A tyrosine on a strand near the beginning of the target chain sat at the centre of the site, ringed by nanobody side chains. The target was the H/ACA RNA-protein complex protein Gar1 from Cuniculiplasma.

Target sequence: MQISLPIYHDLGNEFVVLNVSEDLINRAVFDNKGNKVGRIVRIIGPISEPMGVVVLSKKFDSEDRRVFVKN

Starting nanobody (VHH): QVQLQESGGGSVQAGGSLRLSCVASGSTSNIVAMDWYRQAPGKQRELVAGILRGGATLYGDFVKGRFTISRDNAKNTVYLQMDSLKPEDTAVYYCAAFSLPPGSPPPNYWGHGTQVTVSS

Folding the sequences together gives this model.
């Protein structure tokens, strides 16, 4: 089962994702084809509405605006 | 479809304030965030501020402390309070909406922009 993380902002080498919790820190993120594209390096924002910062291991431009974390 | 209409732009002297508004209409139930971007002539468009449905905010590094984003959920309206304005804040300011409908990636929605001019 995969957790879908919508991509909210693209900051170049990093992007901000939604639908995260603190237990996802350091988790690898994958594109919709299952390729690893980066890692969640920190969680920001209030506890009630946290956001994740992902550092990309390669440039990608996902038209579906999502990355995934494997359970 | 979502329509976004900005208002509140204009001319102001350095040190002054402006309040921008953006009203969302149409199919707004899947909007999870609304943002302000700006674009000055010859520059790339850049994030100014964003606000999520639950109230969490995100600011571009250059505007932290001077601008405040807020929203009125009942009116589907987002505001940008701009204080301590500088000539380098001169730009067209765009409202954007981030929508997450079930099952597919959403299109980004953009307003037509409102001009902000700050003179020294």
């Amino acid at each position: 089962m995969q957790i879908s993380l919508p991509i909210y902002h693209d900051l170049g080498n990093e992007f901000v994702v939604l639908n995260v919790s603190e237990d996802l820190i350091n988790r690898a993120v994958f594109d919709n084809k299952g390729n690893k594209v980066g890692r969640i390096v920190r969680i920001i924002g209030p506890i009630s509405e946290p956001m994740g910062v992902v550092v990309l291991s390669k440039k990608f431009d996902s038209e579906d605006r999502r990355v995934f974390v494997k359970n | 479809q979502v329509q976004l209409q900005e208002s509140g732009g204009g001319s102001v002297q350095a040190g002054g304030s402006l309040r921008l508004s953006c009203v969302a209409s149409g199919s707004t139930s899947n909007i999870v965030a609304m943002d302000w971007y700006r674009q000055a002539p010859g520059k790339q468009r850049e994030l100014v501020a964003g606000i999520l449905r639950g109230g969490a905010t995100l600011y571009g590094d250059f505007v932290k402390g001077r601008f405040t984003i807020s929203r009125d959920n009942a009116k589907n309206t987002v505001y940008l309070q701009m204080d301590s304005l500088k000539p380098e804040d001169t730009a067209v300011y765009y409202c954007a909406a981030f929508s997450l409908p079930p099952g597919s990636p959403p299109p980004n929605y953009w307003g037509h922009g409102t001009q902000v001019t700050v003179s020294s």

Every structure and outcome here was a prediction, with no binding measurement behind it. Residues are numbered sequentially along each chain, rather than by an antibody scheme.

In the starting model, that tyrosine, Y8, lay against the binder's A33, D35, L52 and F98 and hydrogen-bonded to D35. Its neighbour H9 formed a hydrogen bond with binder Y37 and touched binder L47 and L58. The backbone of CDR2 residues G54, G55 and A56 hydrogen-bonded to target E49.

Trial 1 made the replacement G50I in CDR2, and the variant ranked lower. The glycine had only grazed target Y8, and with isoleucine the complex could not be modelled reliably. There may have been too little room for a branched side chain. The starting sequence remained the working design.

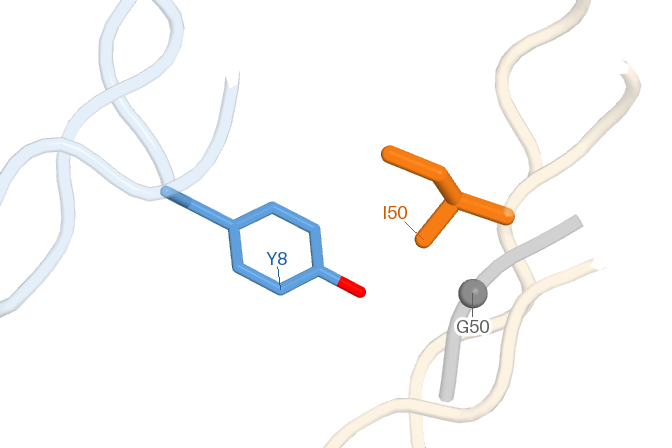
G50I beside target Y8, with the old residue in gray, the new one in orange and the target in blue. In every panel, a dashed line is a polar contact in that particular model; the text goes by what most predictions agree on, which may be fewer bonds.

Trial 2 combined T57A in CDR2 with P105W and P107R in CDR3, and predicted affinity rose. Position 57 still just brushed target M51, and position 107 had no stable partner before or after. Where P105 had skimmed target E63, the broad tryptophan ring rested on target D64 and R66, and binder P106 also settled against R66. No single replacement could be credited, and all three entered the working design.

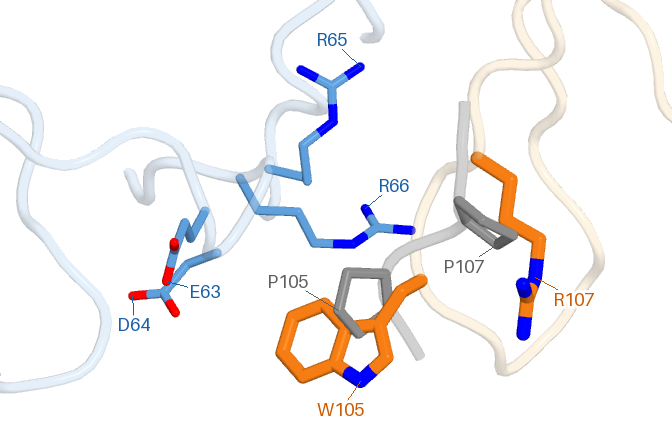
P105W and P107R with target E63, D64, R65 and R66.

In trial 3, G55Q left the ranking about the same. This CDR2 position kept its hydrogen bond to target E49, which came from the backbone and so could survive a change of side chain. Glycine was retained.

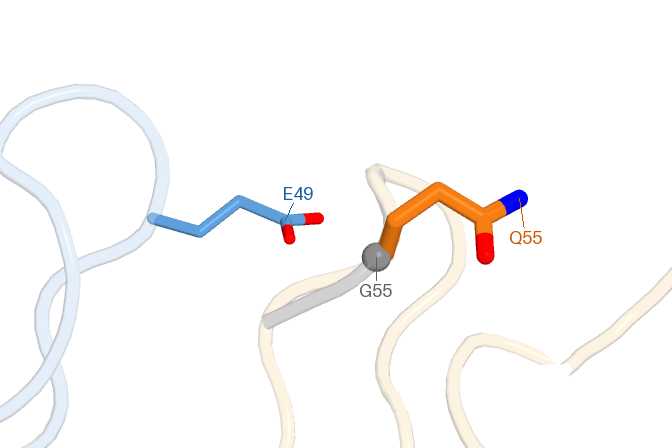
G55Q near target E49.

Trial 4, F98G in CDR3, was predicted to bind far worse. The phenylalanine had lain against target I7, Y8 and L18, and without it no dependable binding arrangement emerged. Removing the ring probably left this hydrophobic patch uncovered.

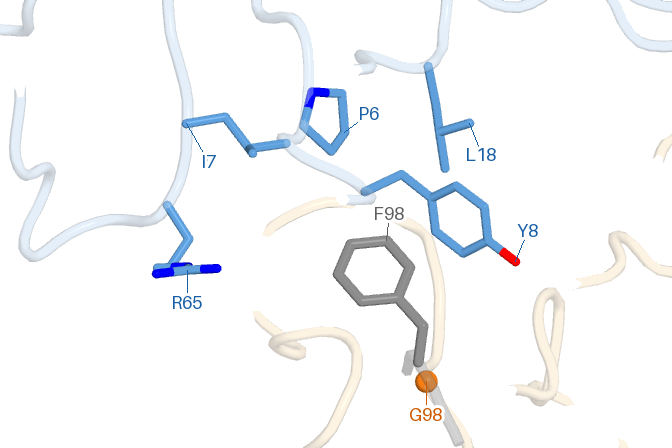
F98G with target P6, I7, Y8, L18 and R65.

With L52F in trial 5, predicted affinity fell sharply. The CDR2 leucine had nestled among target Y8, L18, E49 and M51, whereas the variant could not be placed with confidence. Phenylalanine is also hydrophobic, so its larger, flatter shape was the likely difficulty.

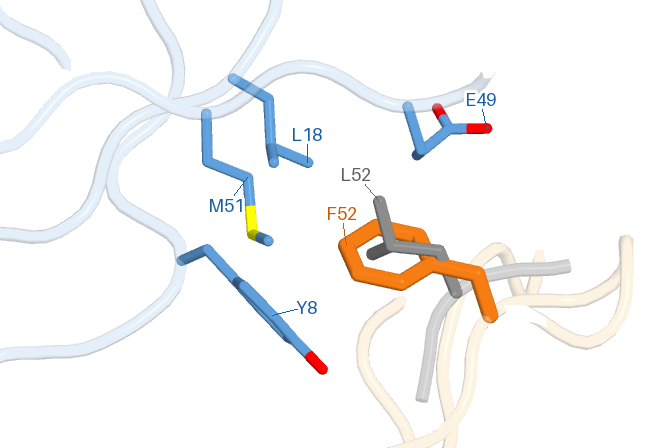
L52F among target Y8, L18, E49 and M51.

Trial 6 introduced G54S in CDR2 and ranked far lower. The glycine backbone had hydrogen-bonded to target E49, and the serine variant gave no trustworthy complex. Glycine can adopt backbone angles that strain other residues, and the loop may have needed that freedom here.

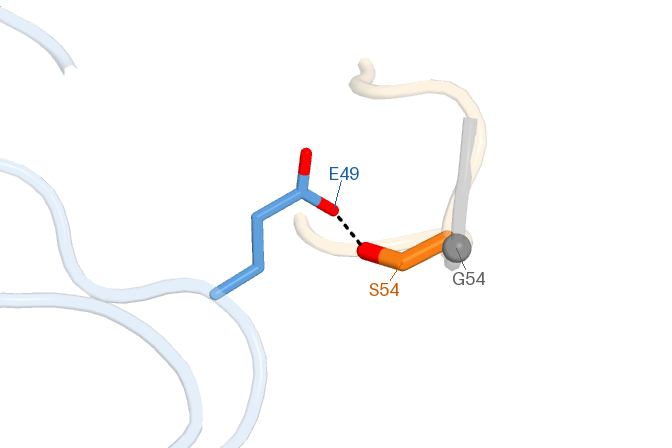
G54S beside target E49.

L52Y, in trial 7, ranked far worse. Leucine's fit against target Y8, L18, E49 and M51 gave way to an uncertain placement. As with phenylalanine, an aromatic ring seemed too bulky for the space, and a hydroxyl offered no rescue.

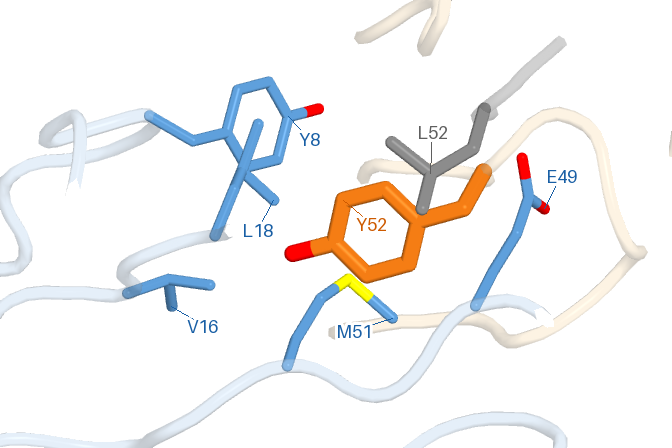
L52Y with target Y8, V16, L18, E49 and M51.

Trial 8 tested D35V in CDR1, which was expected to hurt binding badly. In the working design, the aspartate hydrogen-bonded to target Y8 and pressed against both Y8 and H9. Valine cannot make that side-chain bond, which may explain why no convincing complex was found.

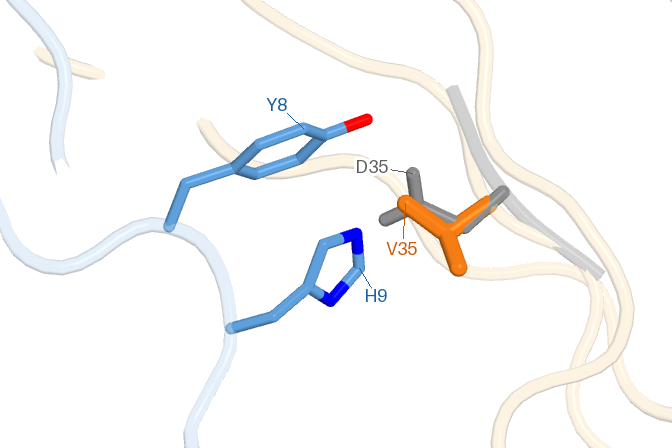
D35V laid onto the earlier design's pose, with target Y8 and H9.

Trial 9 joined R53K and A56R in CDR2 with P102R in CDR3, and predicted affinity dropped steeply. R53 had only brushed target E49, and P102 had lacked a lasting contact, but A56 had sat against target P46 and E49 while bonding to E49 through its backbone. The variant's position on the target was unresolved. Crowding by the long arginine at 56 was a plausible cause, though it was not tested alone.

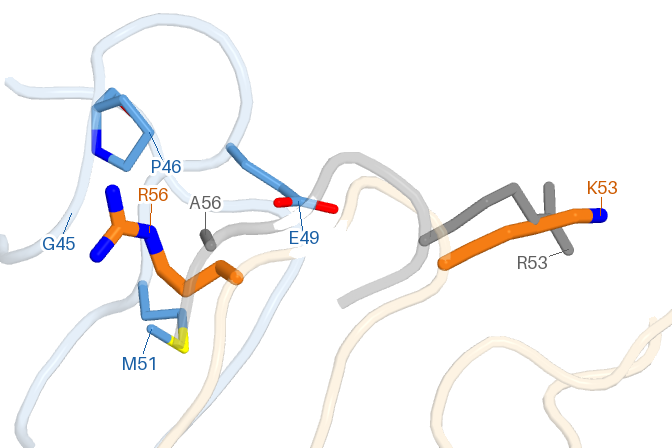
A56R and R53K with target G45, P46, E49 and M51.

In trial 10, L52N was predicted to bind much worse. No reliable model took the place of leucine's contacts with target Y8, L18, E49 and M51. Asparagine is close to leucine in size but polar, which suggested that this hollow needed a hydrophobic occupant as well as a compact one.

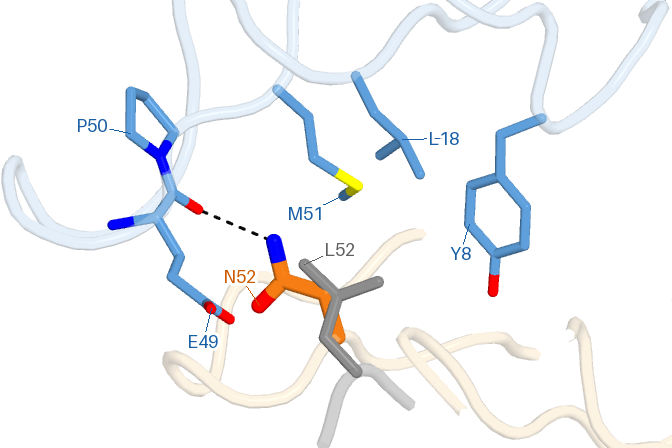
L52N with target Y8, L18, E49, P50 and M51.

Trial 11 made one replacement in each CDR, A33G, L52E and F98Y, and ranked far lower. All three original residues had touched target Y8, and the variant could not be positioned reliably. Glutamate might have put a negative charge beside target E49, and tyrosine a hydroxyl near the nonpolar target residues I7 and L18, but the effects could not be separated.

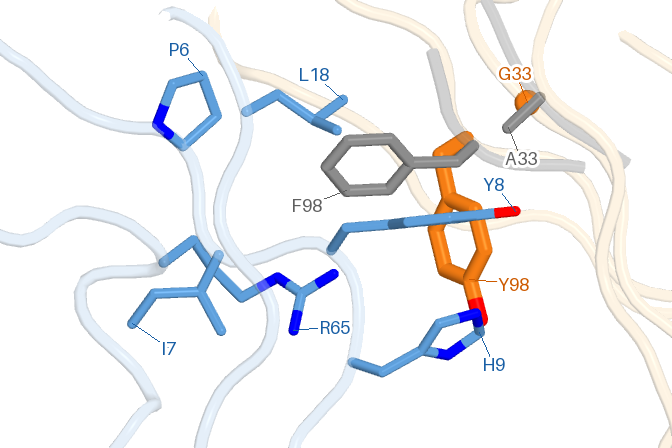
F98Y and A33G laid onto the earlier design's pose, with target P6, I7, Y8, H9, L18 and R65.

Trial 12, L52I, ranked lower. Isoleucine still met target Y8, E49 and M51 but no longer packed against L18. Elsewhere, binder D35 gained a hydrogen bond to target H9 and binder F98 reached target R65, without making up the difference. Branching closer to the backbone apparently filled the hollow less well, and leucine stayed.

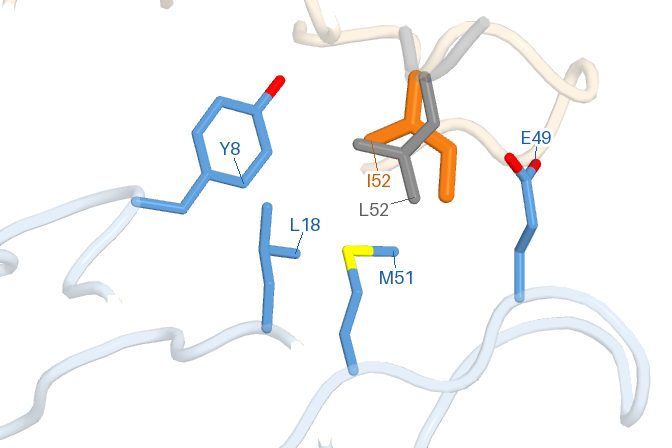
L52I among target Y8, L18, E49 and M51.

Trial 13 tried A33G alone, and predicted affinity rose. The CDR1 alanine had rested on target Y8, which glycine hardly reached, while the binder's framework residue L47 gained contact with target L11. Losing the methyl group perhaps let the surfaces settle together differently. A33G joined the working design, and its result pointed to L52E, F98Y or both as the likelier trouble in trial 11.

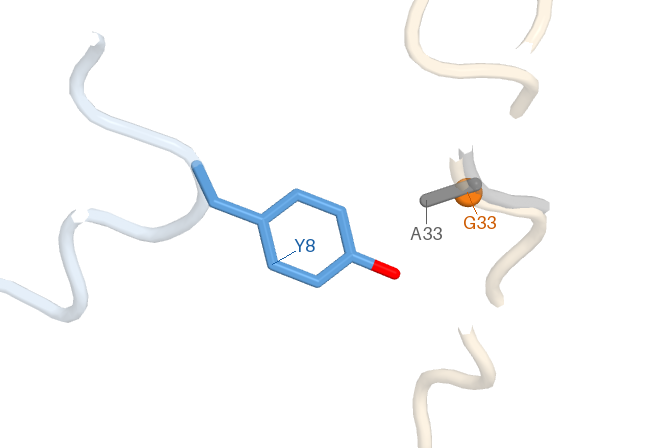
A33G beside target Y8.

R53P in CDR2, the replacement in trial 14, ranked higher. Arginine and proline each made only glancing contact with target E49, so the contacts did not explain the gain. Proline restricts the backbone and may have steadied the loop that held E49. It was carried forward.

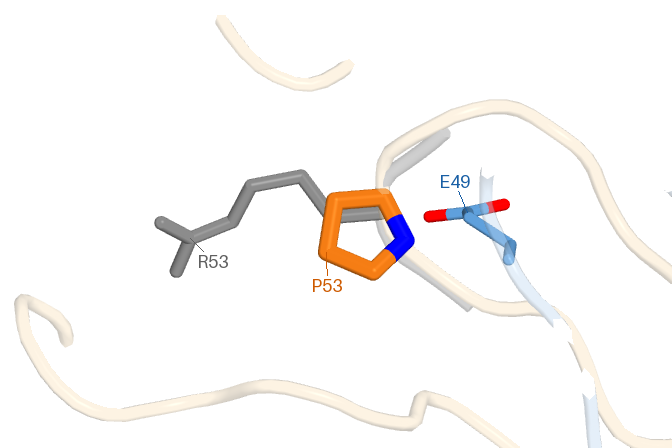
R53P near target E49.

Trial 15 brought together I51L and A56L in CDR2 and S104N in CDR3, and was predicted to bind far worse. Beforehand, I51 had grazed target Y8, A56 had fitted against target P46 and E49, and the S104 backbone had hydrogen-bonded to target R66. Afterwards there was no credible complex. A larger residue at 56 was again a suspect, but again it came with other changes.

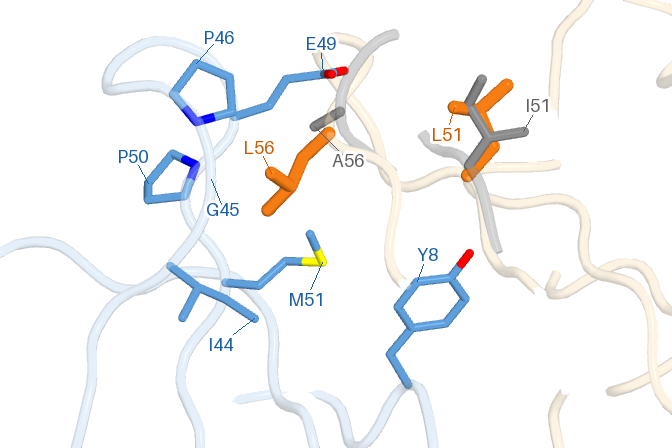
A56L and I51L laid onto the earlier design's pose, with target residues including Y8, P46, E49 and M51.

In trial 16, R107K left predicted affinity essentially unchanged. The CDR3 arginine had no consistent partner, and lysine merely skimmed target R65. Exchanging positive side chains at the edge of the interface seemed to matter little, and arginine stayed.

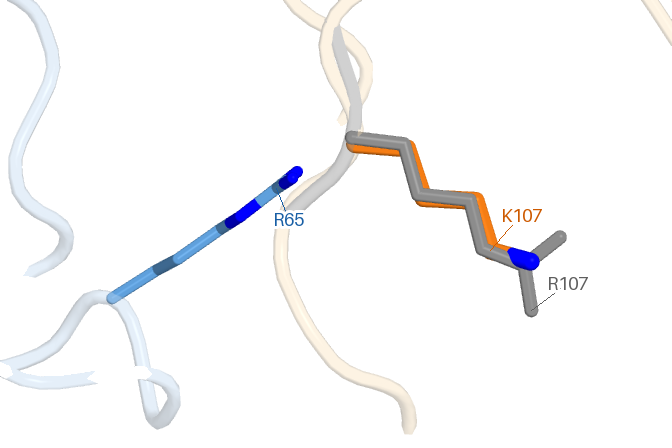
R107K near target R65.

Trial 17, F98H, ranked much worse. Phenylalanine's contacts with target I7, Y8 and L18 gave way to a poorly defined complex. Histidine kept a ring, but a smaller and more polar one. Together with F98G, this suggested a need for a broad nonpolar surface.

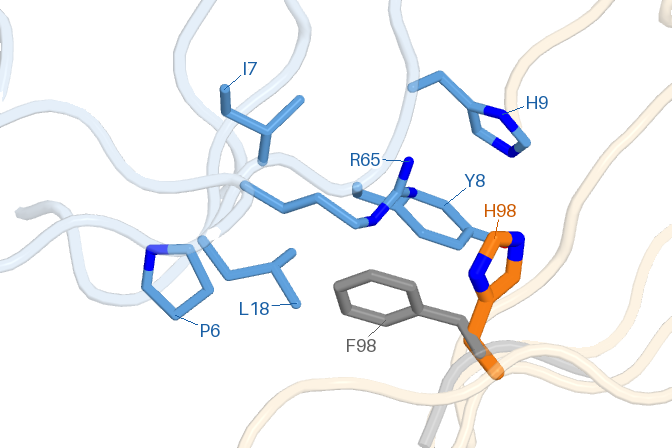
F98H with target P6, I7, Y8, H9, L18 and R65.

G55F in trial 18 was expected to hurt binding severely. Glycine had offered its backbone to target E49, and the variant found no dependable placement. Because glutamine had been tolerated, the likely obstacle was the rigid, bulky ring rather than the loss of glycine itself.

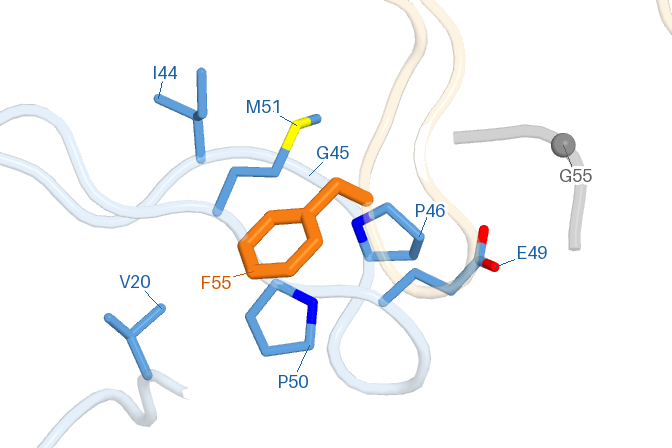
G55F laid onto the earlier design's pose, with target residues including P46, E49, P50 and M51.

Trial 19, W105P, restored the original CDR3 proline and ranked higher. By then the tryptophan rested only on target D64, a contact that proline kept. Binder F98 now also met target R65, binder P106 reached target P6, and binder N108 hydrogen-bonded to R65. Proline may have shaped the loop so that other residues sat better. The replacement was kept, and it cautioned against crediting tryptophan for the gain in trial 2.

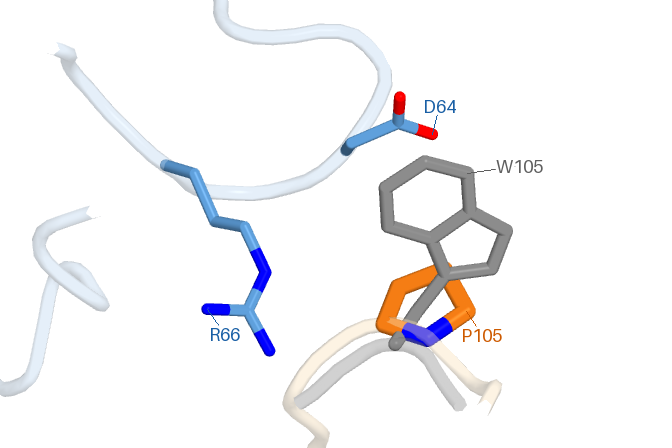
W105P with target D64 and R66.

This last working design was the best overall. It carried A33G, R53P, T57A and P107R, ranked far higher than the start, and had a confidently predicted interface.

Final sequence: QVQLQESGGGSVQAGGSLRLSCVASGSTSNIVGMDWYRQAPGKQRELVAGILPGGAALYGDFVKGRFTISRDNAKNTVYLQMDSLKPEDTAVYYCAAFSLPPGSPPRNYWGHGTQVTVSS

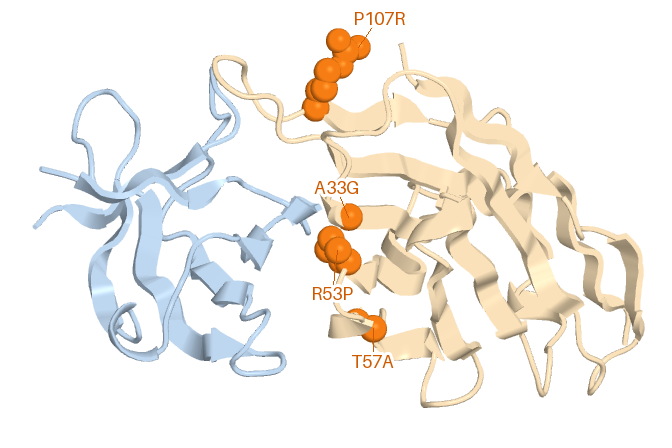
The whole final complex, with the target in pale blue, the binder in pale orange and side chains that differ from the start as orange spheres.

The predictions favored a binder that enclosed target Y8 and H9 with closely fitted side chains. On the binder, that meant a hydrogen-bonding aspartate at 35, leucine at 52 and phenylalanine at 98, supported by Y37, L47 and L58 around target H9. They favored holding target E49 with the backbone of binder residues 54 to 56, with proline at 53, glycine at 54, glycine or glutamine at 55, and probably a small residue at 56. Glycine was preferred at binder positions 33 and 50, and proline at 105, while 107 accepted arginine or lysine. The binder changes to avoid were aromatic, polar or differently branched residues at 52, smaller or more polar ones at 98, loss of the hydrogen bond at 35, added bulk at 50 or 54, and an aromatic ring at 55.